# A nanobody against a Nitrospirota DNA methylase

The target, a DNA methylase from a Nitrospirota bacterium, possibly one domain of it: MTDAERLLWLKICRKQLKGYQFYRQKIIGNYIADFYCPKAKLIIELDGGQHYSGERKWKDRVRDEYMRSMGIKVLRFSDKEIFRNLRGIIEEIWSYLYL

The starting nanobody: EVQLAESGGGLVEPGGSLRLSCAASGRTSSIVNMGWGRQAPGKQRELVATINKYGEAKYVDSVKGRFTISRDNAKNTVYLQMNSLKPEDTAVYYCNAIVLDDDLDLYESWGQGTQVTVSS

Backbone model:
Amino acid sequence: MTDAERLLWLKICRKQLKGYQFYRQKIIGNYIADFYCPKAKLIIELDGGQHYSGERKWKDRVRDEYMRSMGIKVLRFSDKEIFRNLRGIIEEIWSYLYL
Amino acid sequence: EVQLAESGGGLVEPGGSLRLSCAASGRTSSIVNMGWGRQAPGKQRELVATINKYGEAKYVDSVKGRFTISRDNAKNTVYLQMNSLKPEDTAVYYCNAIVLDDDLDLYESWGQGTQVTVSS
């Protein structure tokens, strides 16, 4: 688990509101999500690595379309965003966790 | 700390309308979401509508199409327009806020409530 993943996890792992619980490294179909909240149908992906190849970009699109077809929202953040604006990222995540 | 003050409740005939208001004060920049819950006699409090800081609203099925939540960010105020009211909408309505504190921990804040009574 990267430093950015650890920092974000420390803030979202607490079950704070009405069963909105996140899981790490959740298997969904043939994919592994960095963080997943079942009640909100929300995946959070941290891009700590680089995706230089067209094949990798295509695989990401296929993955995202699969998740969308299941009604799952995918949010992607860079490690840089985590370190520079953690509060804003947390605010955006929680905006999807109501109703 | 965030304080919430509701107004606009009252007695109305079935089919009528009411508009509830909730003014937020205190540390309002820490508010992530606002909403309305209600508690009917003998029942648990339930959220019925929420609106985030970007104006995106969500509703429970029982009020969709009849209730509209909106917000005025300049006044730190949210509104609940309730149309086509039914006797089963009778409840105490509570303003709700989700607040993100300086430690990035979430908590709920609730107002004191305003009574809505729908009777023939």

The starting nanobody meets a mostly helical site. Target Leu17, Ile90, Trp94, Tyr98 and Leu99 offer hydrophobic surface, while target Lys11, Arg14, Arg87 and Glu91 carry charge. All structures and binding changes here are computational predictions, not observations.

Numbering is sequential along each chain, and residues belong to the binder unless marked as the target's. Each step mutates the current lead and is compared with it.

## Step 1

The mutations are p.Lys53Arg in CDR2, and p.Leu106Pro and p.Glu108Asp in CDR3. Lys53 pairs with target Glu91, Leu106 rests on target Leu17 and Trp94, and Glu108 grazes target Leu17, Lys18 and Tyr98.

One would expect this variant to bind more tightly, and it becomes the current lead. Arg53 keeps the salt bridge and reaches target Ser95, Pro106 adds target Lys15, and Asp108 pairs with target Lys18. Proline may also stiffen the loop, but the contributions cannot be separated.

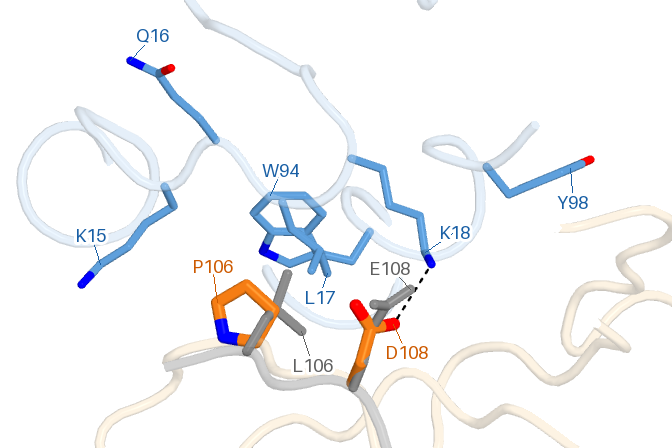
Mutations p.Leu106Pro and p.Glu108Asp near target Leu17, Lys18 and Trp94, with old side chains gray, new ones orange and target residues blue. In every panel, a dashed line is a polar contact in that particular model; the description keeps to bonds found in a majority of the models.

## Step 2

In CDR3, p.Leu100Glu and p.Leu104Gln replace leucines that both contact target Arg87 and Ile90. Leu100 also touches target Glu91, and Leu104 target Lys11 and Leu86.

Following these mutations, predicted binding is severely impaired, with no reliable docking. Polar groups probably suit this hydrophobic patch poorly, and target Glu91 may repel Glu100.

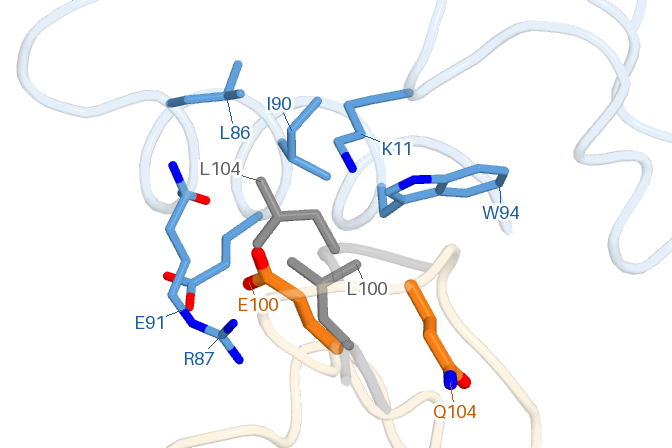
Mutations p.Leu100Glu and p.Leu104Gln, laid onto the lead's pose near target Arg87, Ile90 and Glu91.

## Step 3

Here p.Leu104Glu changes the same leucine, while p.Asp108Ser removes the partner of target Lys18.

With both present, the modelled hold loosens drastically, and no convincing complex forms. Despite their positive charges, target Lys11 and Arg87 may favor a neighbor that packs along their aliphatic stems, though the missing salt bridge could also matter.

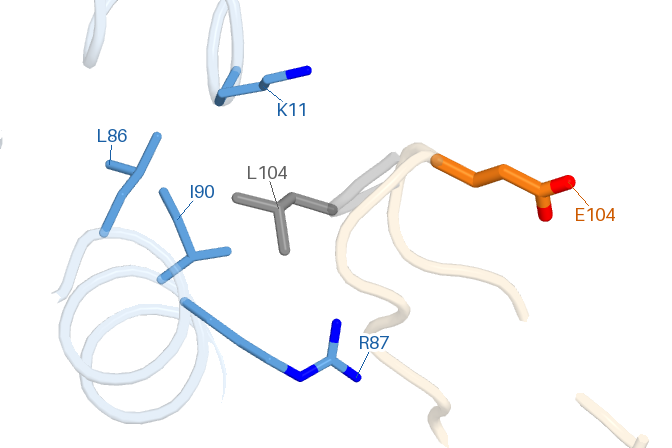
Mutation p.Leu104Glu, laid onto the lead's pose among target Lys11, Leu86, Arg87 and Ile90.

## Step 4

This step combines p.Tyr59Ile and p.Leu100Ile. Tyr59 in CDR2 only brushes target Leu99. Leu100 packs against target Arg87, Ile90 and Glu91, and its backbone hydrogen-bonds to that arginine.

One would expect tighter binding, and the variant becomes the current lead. Ile100 keeps the backbone bond and packs on target Glu91 and Trp94, so its branched shape may fit the helix better. Ile59 makes no lasting contact, while Glu56 gains a hydrogen bond to target Tyr96.

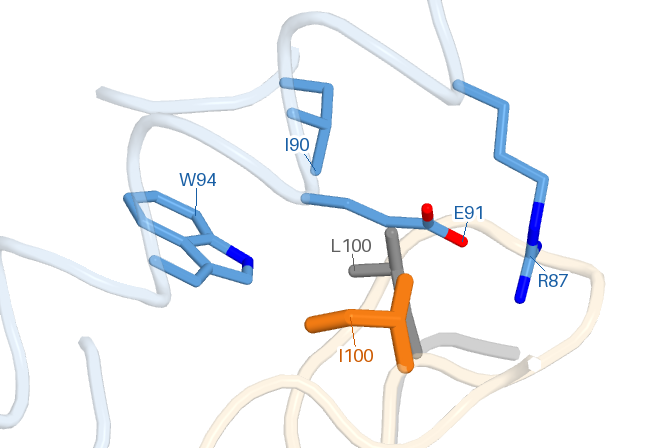
Mutation p.Leu100Ile beside target Arg87, Ile90, Glu91 and Trp94.

## Step 5

Both p.Ser29Thr and p.Asp108Asn affect marginal contacts. Ser29 in CDR1 skims target Glu91, and Asp108 now only grazes target Leu17 and Lys18.

The complex shows impaired predicted binding. Both replacements stay peripheral, while Glu56 loses its hydrogen bond and Pro106 leaves target Leu17. Neutralizing position 108 may weaken a longer-range attraction to target Lys18.

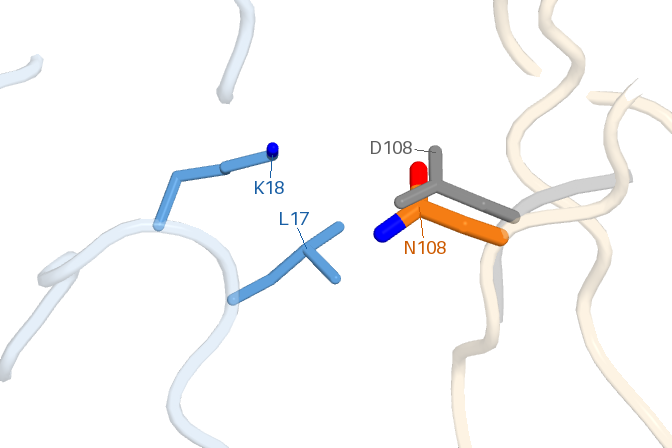
Mutation p.Asp108Asn near target Leu17 and Lys18.

## Step 6

The mutations are p.Asn33Asp, p.Ile100Leu and p.Asp102Thr. Asn33 in CDR1 bonds to the backbone of target Ser95 and packs on target Tyr98. Ile100 contacts target Trp94, and Asp102 skims target Arg87.

The predicted hold loosens sharply, leaving no dependable pose. Earlier leads dock with Leu100, so suspicion falls more on Asp33, which cannot donate a side-chain hydrogen bond as asparagine does.

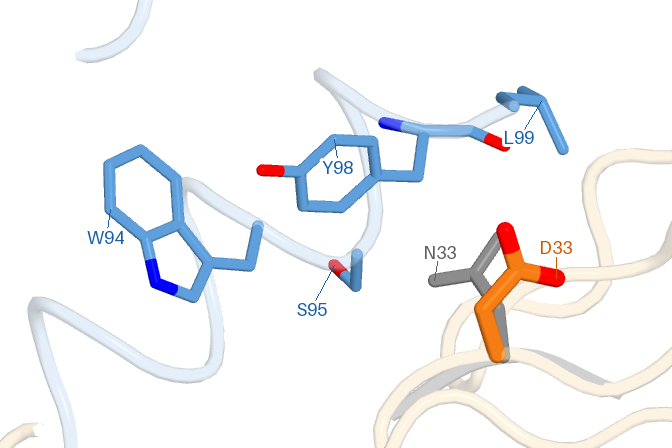
Mutation p.Asn33Asp, laid onto the lead's pose near target Ser95 and Tyr98.

## Step 7

In CDR2, p.Glu56Val replaces a residue that packs on and bonds to target Tyr96, and p.Ala57Lys replaces one that grazes target Leu99.

One would expect this variant to bind more weakly. Val56 moves to target Tyr98, Lys57 finds no stable partner, and Ile98 and Pro106 both lose target Tyr98. The rearranged packing may be the cost.

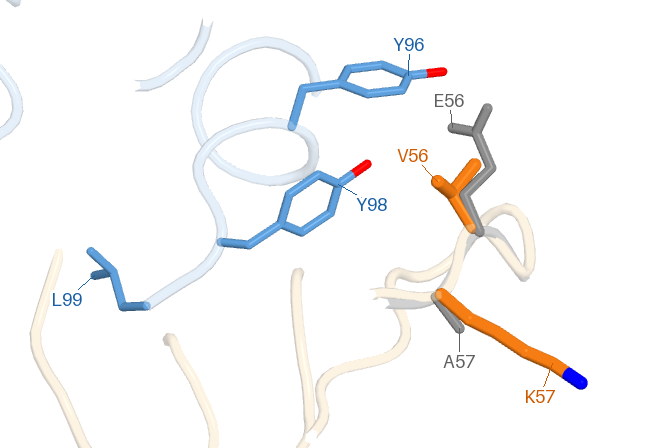
Mutations p.Glu56Val and p.Ala57Lys near target Tyr96, Tyr98 and Leu99.

## Step 8

In CDR3, p.Asp103Gln alters a residue with a backbone hydrogen bond to target Lys11, and p.Tyr107Leu one that brushes target Leu17.

Predicted binding is about unchanged, and the lead stays. Gln103 and Leu107 make only glancing contact, and Glu56 loses its bond to target Tyr96. Neither that bond nor the one at position 103 appears essential.

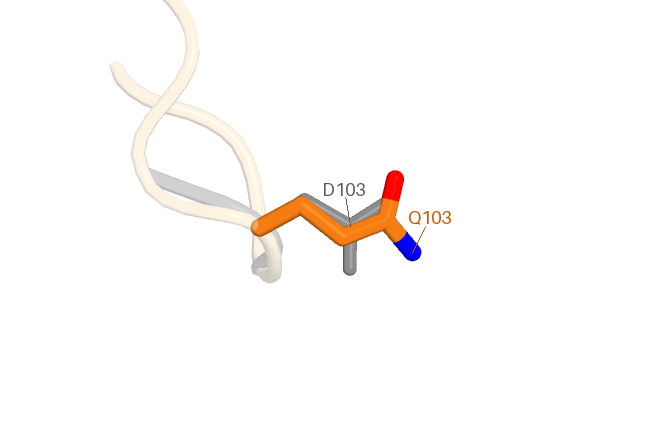
Mutation p.Asp103Gln, with no target residue close enough to draw.

## Step 9

This step brings p.Tyr54Lys, p.Asp101Glu and p.Asp108Ala. Tyr54 in CDR2 lies across target Glu92, Ser95 and Tyr96. Asp101 has a backbone bond to target Arg87, and Asp108 sits near target Lys18.

The modelled hold loosens greatly. Lys54 pairs with target Glu92 and Glu101 keeps the backbone bond, but Ala108 loses contact and CDR1 slips off target Trp94 and Tyr98. A salt bridge may be a poor exchange for broad aromatic packing.

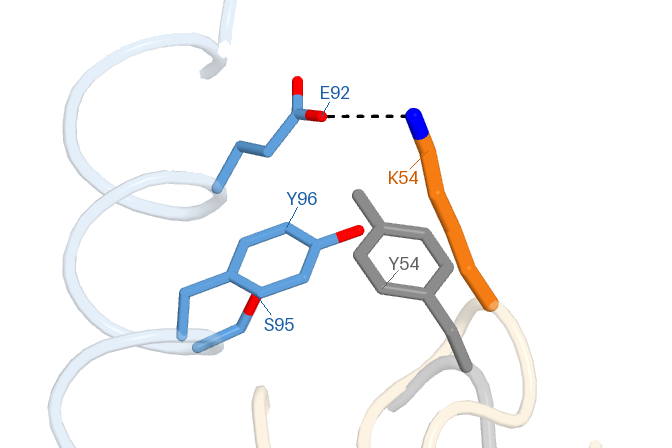
Mutation p.Tyr54Lys beside target Glu92, Ser95 and Tyr96.

## Step 10

Here p.Asn52Ser joins p.Asp101Tyr and p.Asp108Gln. Asn52 in CDR2 bonds to the backbone of target Ser95 and touches target Leu99. The aspartates adjoin target Arg87 and Lys18, respectively.

One would expect far weaker binding, and no trustworthy pose emerges. Serine may be too short for the bond, and removing both acids probably reduces attraction to the basic patch.

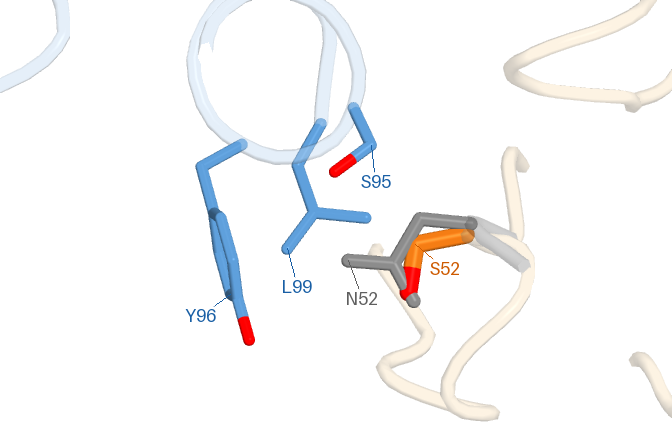
Mutation p.Asn52Ser, laid onto the lead's pose near target Ser95 and Leu99.

## Step 11

CDR3 receives p.Ile98Leu, p.Pro106Ser and p.Asp108Asn. Ile98 and Pro106 share target Leu17 and Tyr98, with Pro106 also on target Trp94. Asp108 grazes target Leu17 and Lys18.

Following these mutations, computed binding is badly impaired. Leu98 and Ser106 both lose target Tyr98, and Asn108 stays marginal. Ser106 hydrogen-bonds to target Gln16, which apparently cannot offset the lost hydrophobic cover.

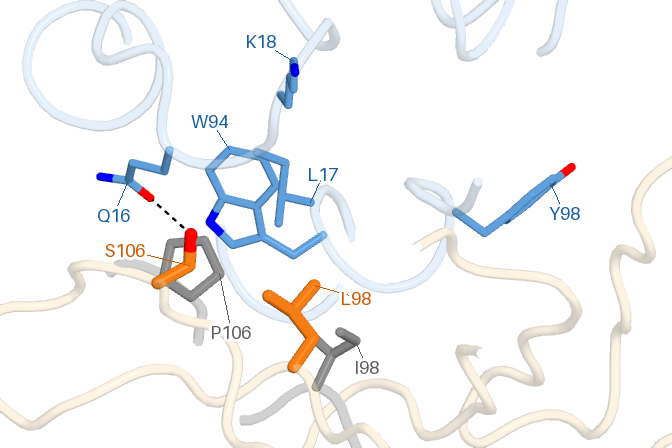
Mutations p.Pro106Ser and p.Ile98Leu among target Gln16, Leu17, Trp94 and Tyr98.

## Step 12

Now p.Pro106Ser accompanies p.Ser30Tyr and p.Asn33Gln. Ser30 skims target Arg87, Asn33 bonds to target Ser95, and Pro106 covers target Leu17, Trp94 and Tyr98.

The predicted hold loosens considerably. Tyr30 makes no steady contact, Gln33 merely brushes target Trp94, and Ser106 bonds to that tryptophan but loses the proline's other partners. Glutamine's extra length may misplace the amide.

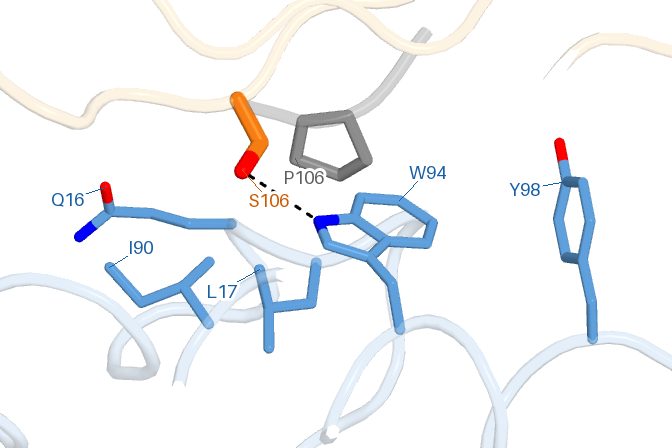
Mutation p.Pro106Ser near target Leu17, Trp94 and Tyr98.

## Step 13

In CDR2, p.Arg53Asn removes the partner of target Glu91, and p.Lys58Phe replaces a side chain resting on target Leu99.

One would expect much weaker binding, with no credible docking. Asparagine is short and neutral, so the lost salt bridge is a plausible cause, though the phenylalanine may contribute.

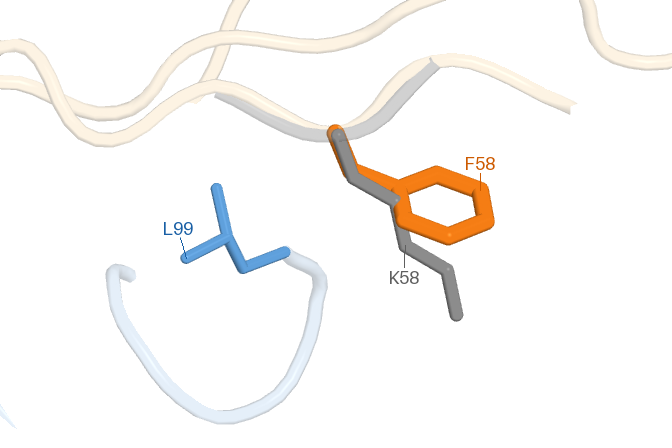
Mutation p.Lys58Phe, laid onto the lead's pose beside target Leu99.

## Step 14

The mutations are p.Ser30Asn, p.Val32Leu and p.Asp105Gly. Ser30 skims target Arg87, Val32 in CDR1 packs on target Glu91, Trp94 and Ser95, and Asp105 in CDR3 pairs with target Arg14.

Predicted binding is severely impaired, and the binder's placement is uncertain. Glycine removes the charge and may make CDR3 too flexible, but no mutation is tested alone.

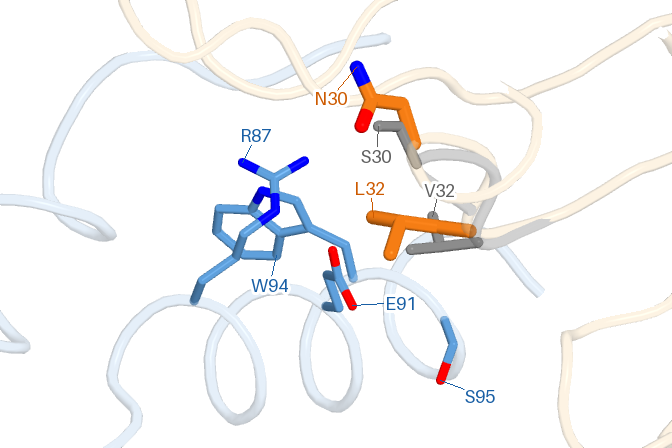
Mutations p.Val32Leu and p.Ser30Asn, laid onto the lead's pose near target Arg87, Glu91 and Trp94.

## Step 15

The same p.Val32Leu and p.Asp105Gly, at the contacts with target Trp94 and Arg14 respectively, come with p.Met34Leu. Met34 has no regular target contact.

The modelled hold loosens greatly, and the pose shifts. Leu32 keeps valine's partners, whereas Leu34 and Gly105 have none. This points toward the lost salt bridge to target Arg14.

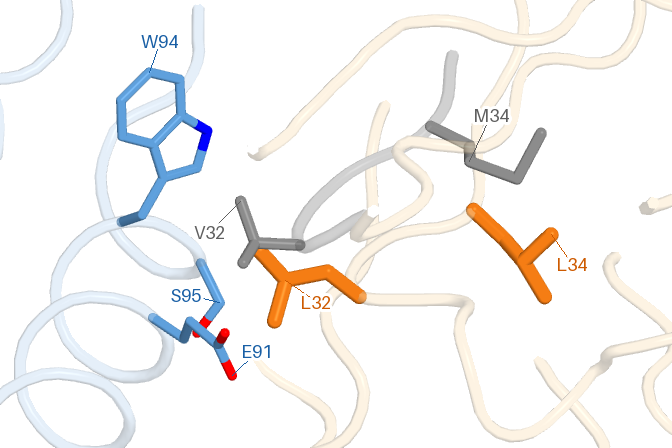
Mutations p.Val32Leu and p.Met34Leu, with target Glu91, Trp94 and Ser95.

## Step 16

This step pairs p.Asn33Tyr with p.Lys58Phe. Asn33 contacts target Ser95 and Tyr98, and Lys58 contacts target Leu99.

One would expect weaker binding. Tyr33 spreads across the target's C-terminus, bonding to the backbone of target Tyr98 and Leu99, and Phe58 packs on target Tyr98. However, Pro106 loses target Leu17 and Tyr98, so the rings may displace more useful contacts.

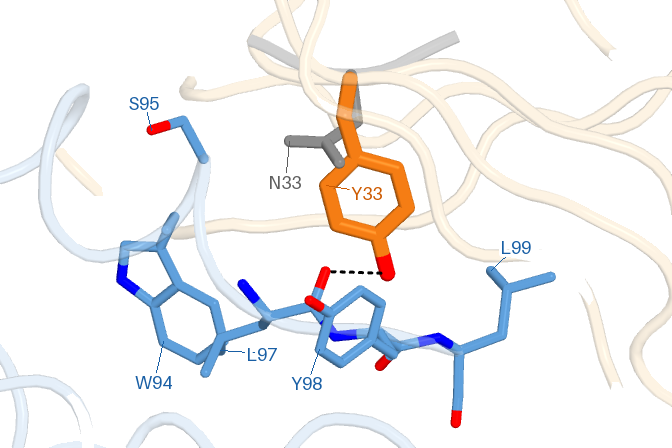
Mutation p.Asn33Tyr beside target Ser95, Leu97, Tyr98 and Leu99.

## Step 17

Here p.Ile51Phe, p.Tyr54Trp and p.Asp102Ser are combined. Ile51 grazes target Leu99, Tyr54 covers target Glu92, Ser95 and Tyr96, and Asp102 skims target Arg87.

The complex shows greatly impaired predicted binding and a different pose. Phe51 loses contact, Trp54 only brushes target Glu81, and Ser102 stays marginal. The added bulk may distort CDR2.

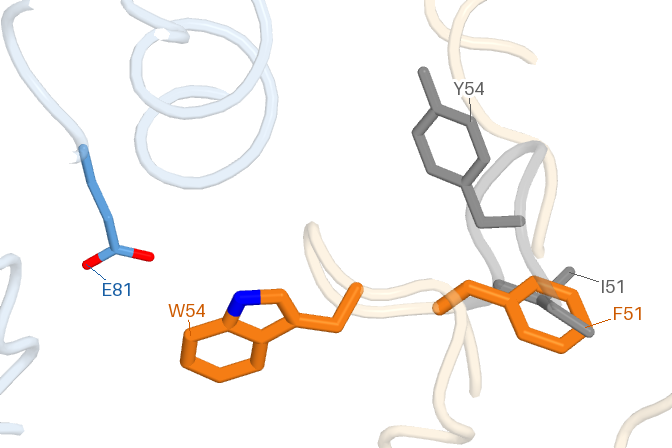
Mutations p.Tyr54Trp and p.Ile51Phe, with target Glu81 and the old binder laid onto the new pose.

## Step 18

This time p.Tyr54Trp comes with p.Ser30Gly and p.Pro106Tyr. Tyr54 rests on the target helix around Ser95, Ser30 skims target Arg87, and Pro106 covers target Leu17, Trp94 and Tyr98.

The computed hold loosens sharply. Trp54 keeps tyrosine's partners and Gly30 remains peripheral, but Tyr106 loses target Tyr98 and Glu56 leaves target Tyr96. These contacts do not fully explain so large a drop.

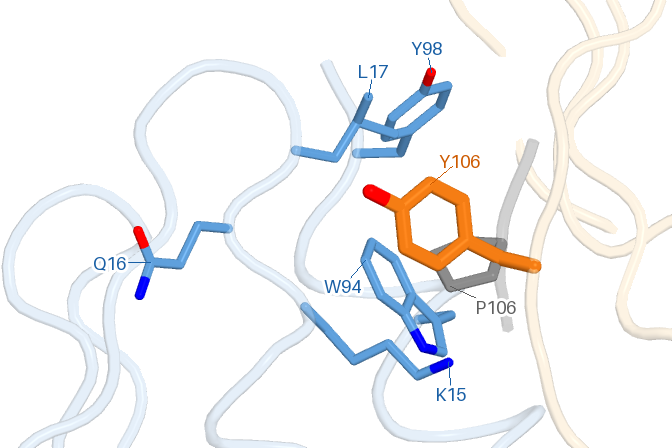
Mutation p.Pro106Tyr near target Leu17, Trp94 and Tyr98.

## Step 19

The mutations are p.Val32Leu, p.Glu56Ala and p.Asp108Glu. Val32 packs on target Glu91, Trp94 and Ser95, Glu56 bonds to target Tyr96, and Asp108 grazes target Leu17 and Lys18.

One would expect tighter binding, and the variant becomes the current lead. Leu32 packs on target Glu91 and Trp94, and Ala56 still touches target Tyr96. Glu108, the starting residue, now pairs with target Lys18, while Asp105 gains target Lys11. These salt bridges may explain the gain. Leu32 is evidently tolerated, which strengthens the case against Gly105 in steps 14 and 15.

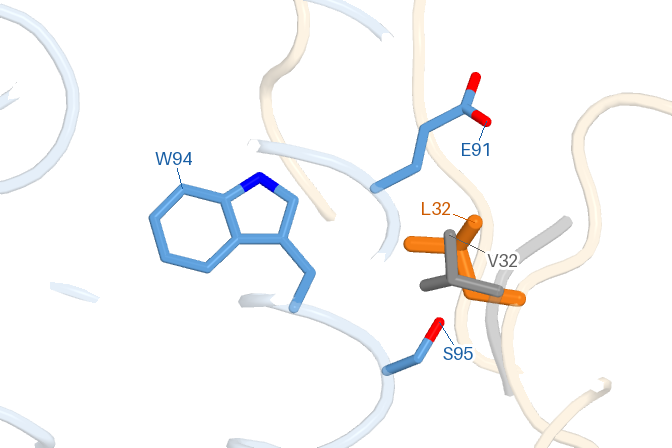
Mutation p.Val32Leu beside target Glu91, Trp94 and Ser95.

## The resulting design

The best design overall comes from step 19: EVQLAESGGGLVEPGGSLRLSCAASGRTSSILNMGWGRQAPGKQRELVATINRYGAAKIVDSVKGRFTISRDNAKNTVYLQMNSLKPEDTAVYYCNAIVIDDDLDPYESWGQGTQVTVSS

It carries p.Val32Leu, p.Lys53Arg, p.Glu56Ala, p.Tyr59Ile, p.Leu100Ile and p.Leu106Pro. Its interface is modelled with confidence, and its predicted binding is far better than the starting nanobody's.

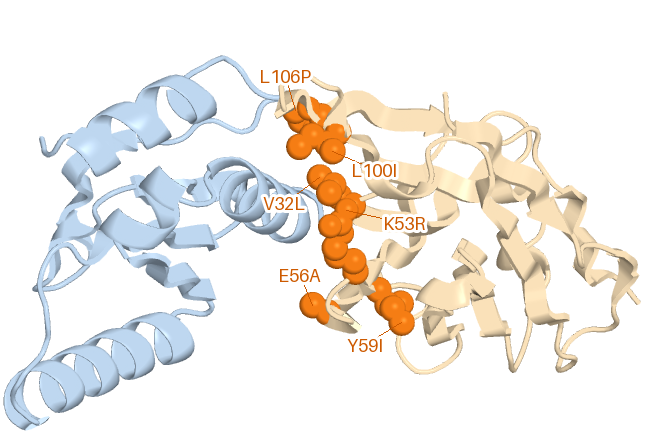
The final complex, with the target pale blue, the binder pale orange and side chains that differ from the start as orange spheres.

## What this target wants

Because mutations come in groups, preferences at single positions are inferences. The predictions favor compact hydrophobic side chains: Leu32, Ile100 and Pro106 on target Trp94, Ile98 on target Tyr98, and Leu104 against target Lys11, Arg87 and Ile90.

Around that core, they favor complementary charges, with Arg53 facing target Glu91, Asp105 facing target Lys11 and Arg14, and an acid at 108 facing target Lys18. The short amides of Asn33 and Asn52 suit the backbone of target Ser95, while Tyr54 covers target Glu92 and Tyr96. Positions 103 and 107 appear tolerant, and alanine suffices at 56.

The predictions argue against polar replacements at 100, 104 and 106, against removing the charges at 53, 105 and 108, and against bulkier rings at 33, 54, 58 and 106. New hydrogen bonds or salt bridges do not appear to pay when they cost packing on the target's aromatic residues.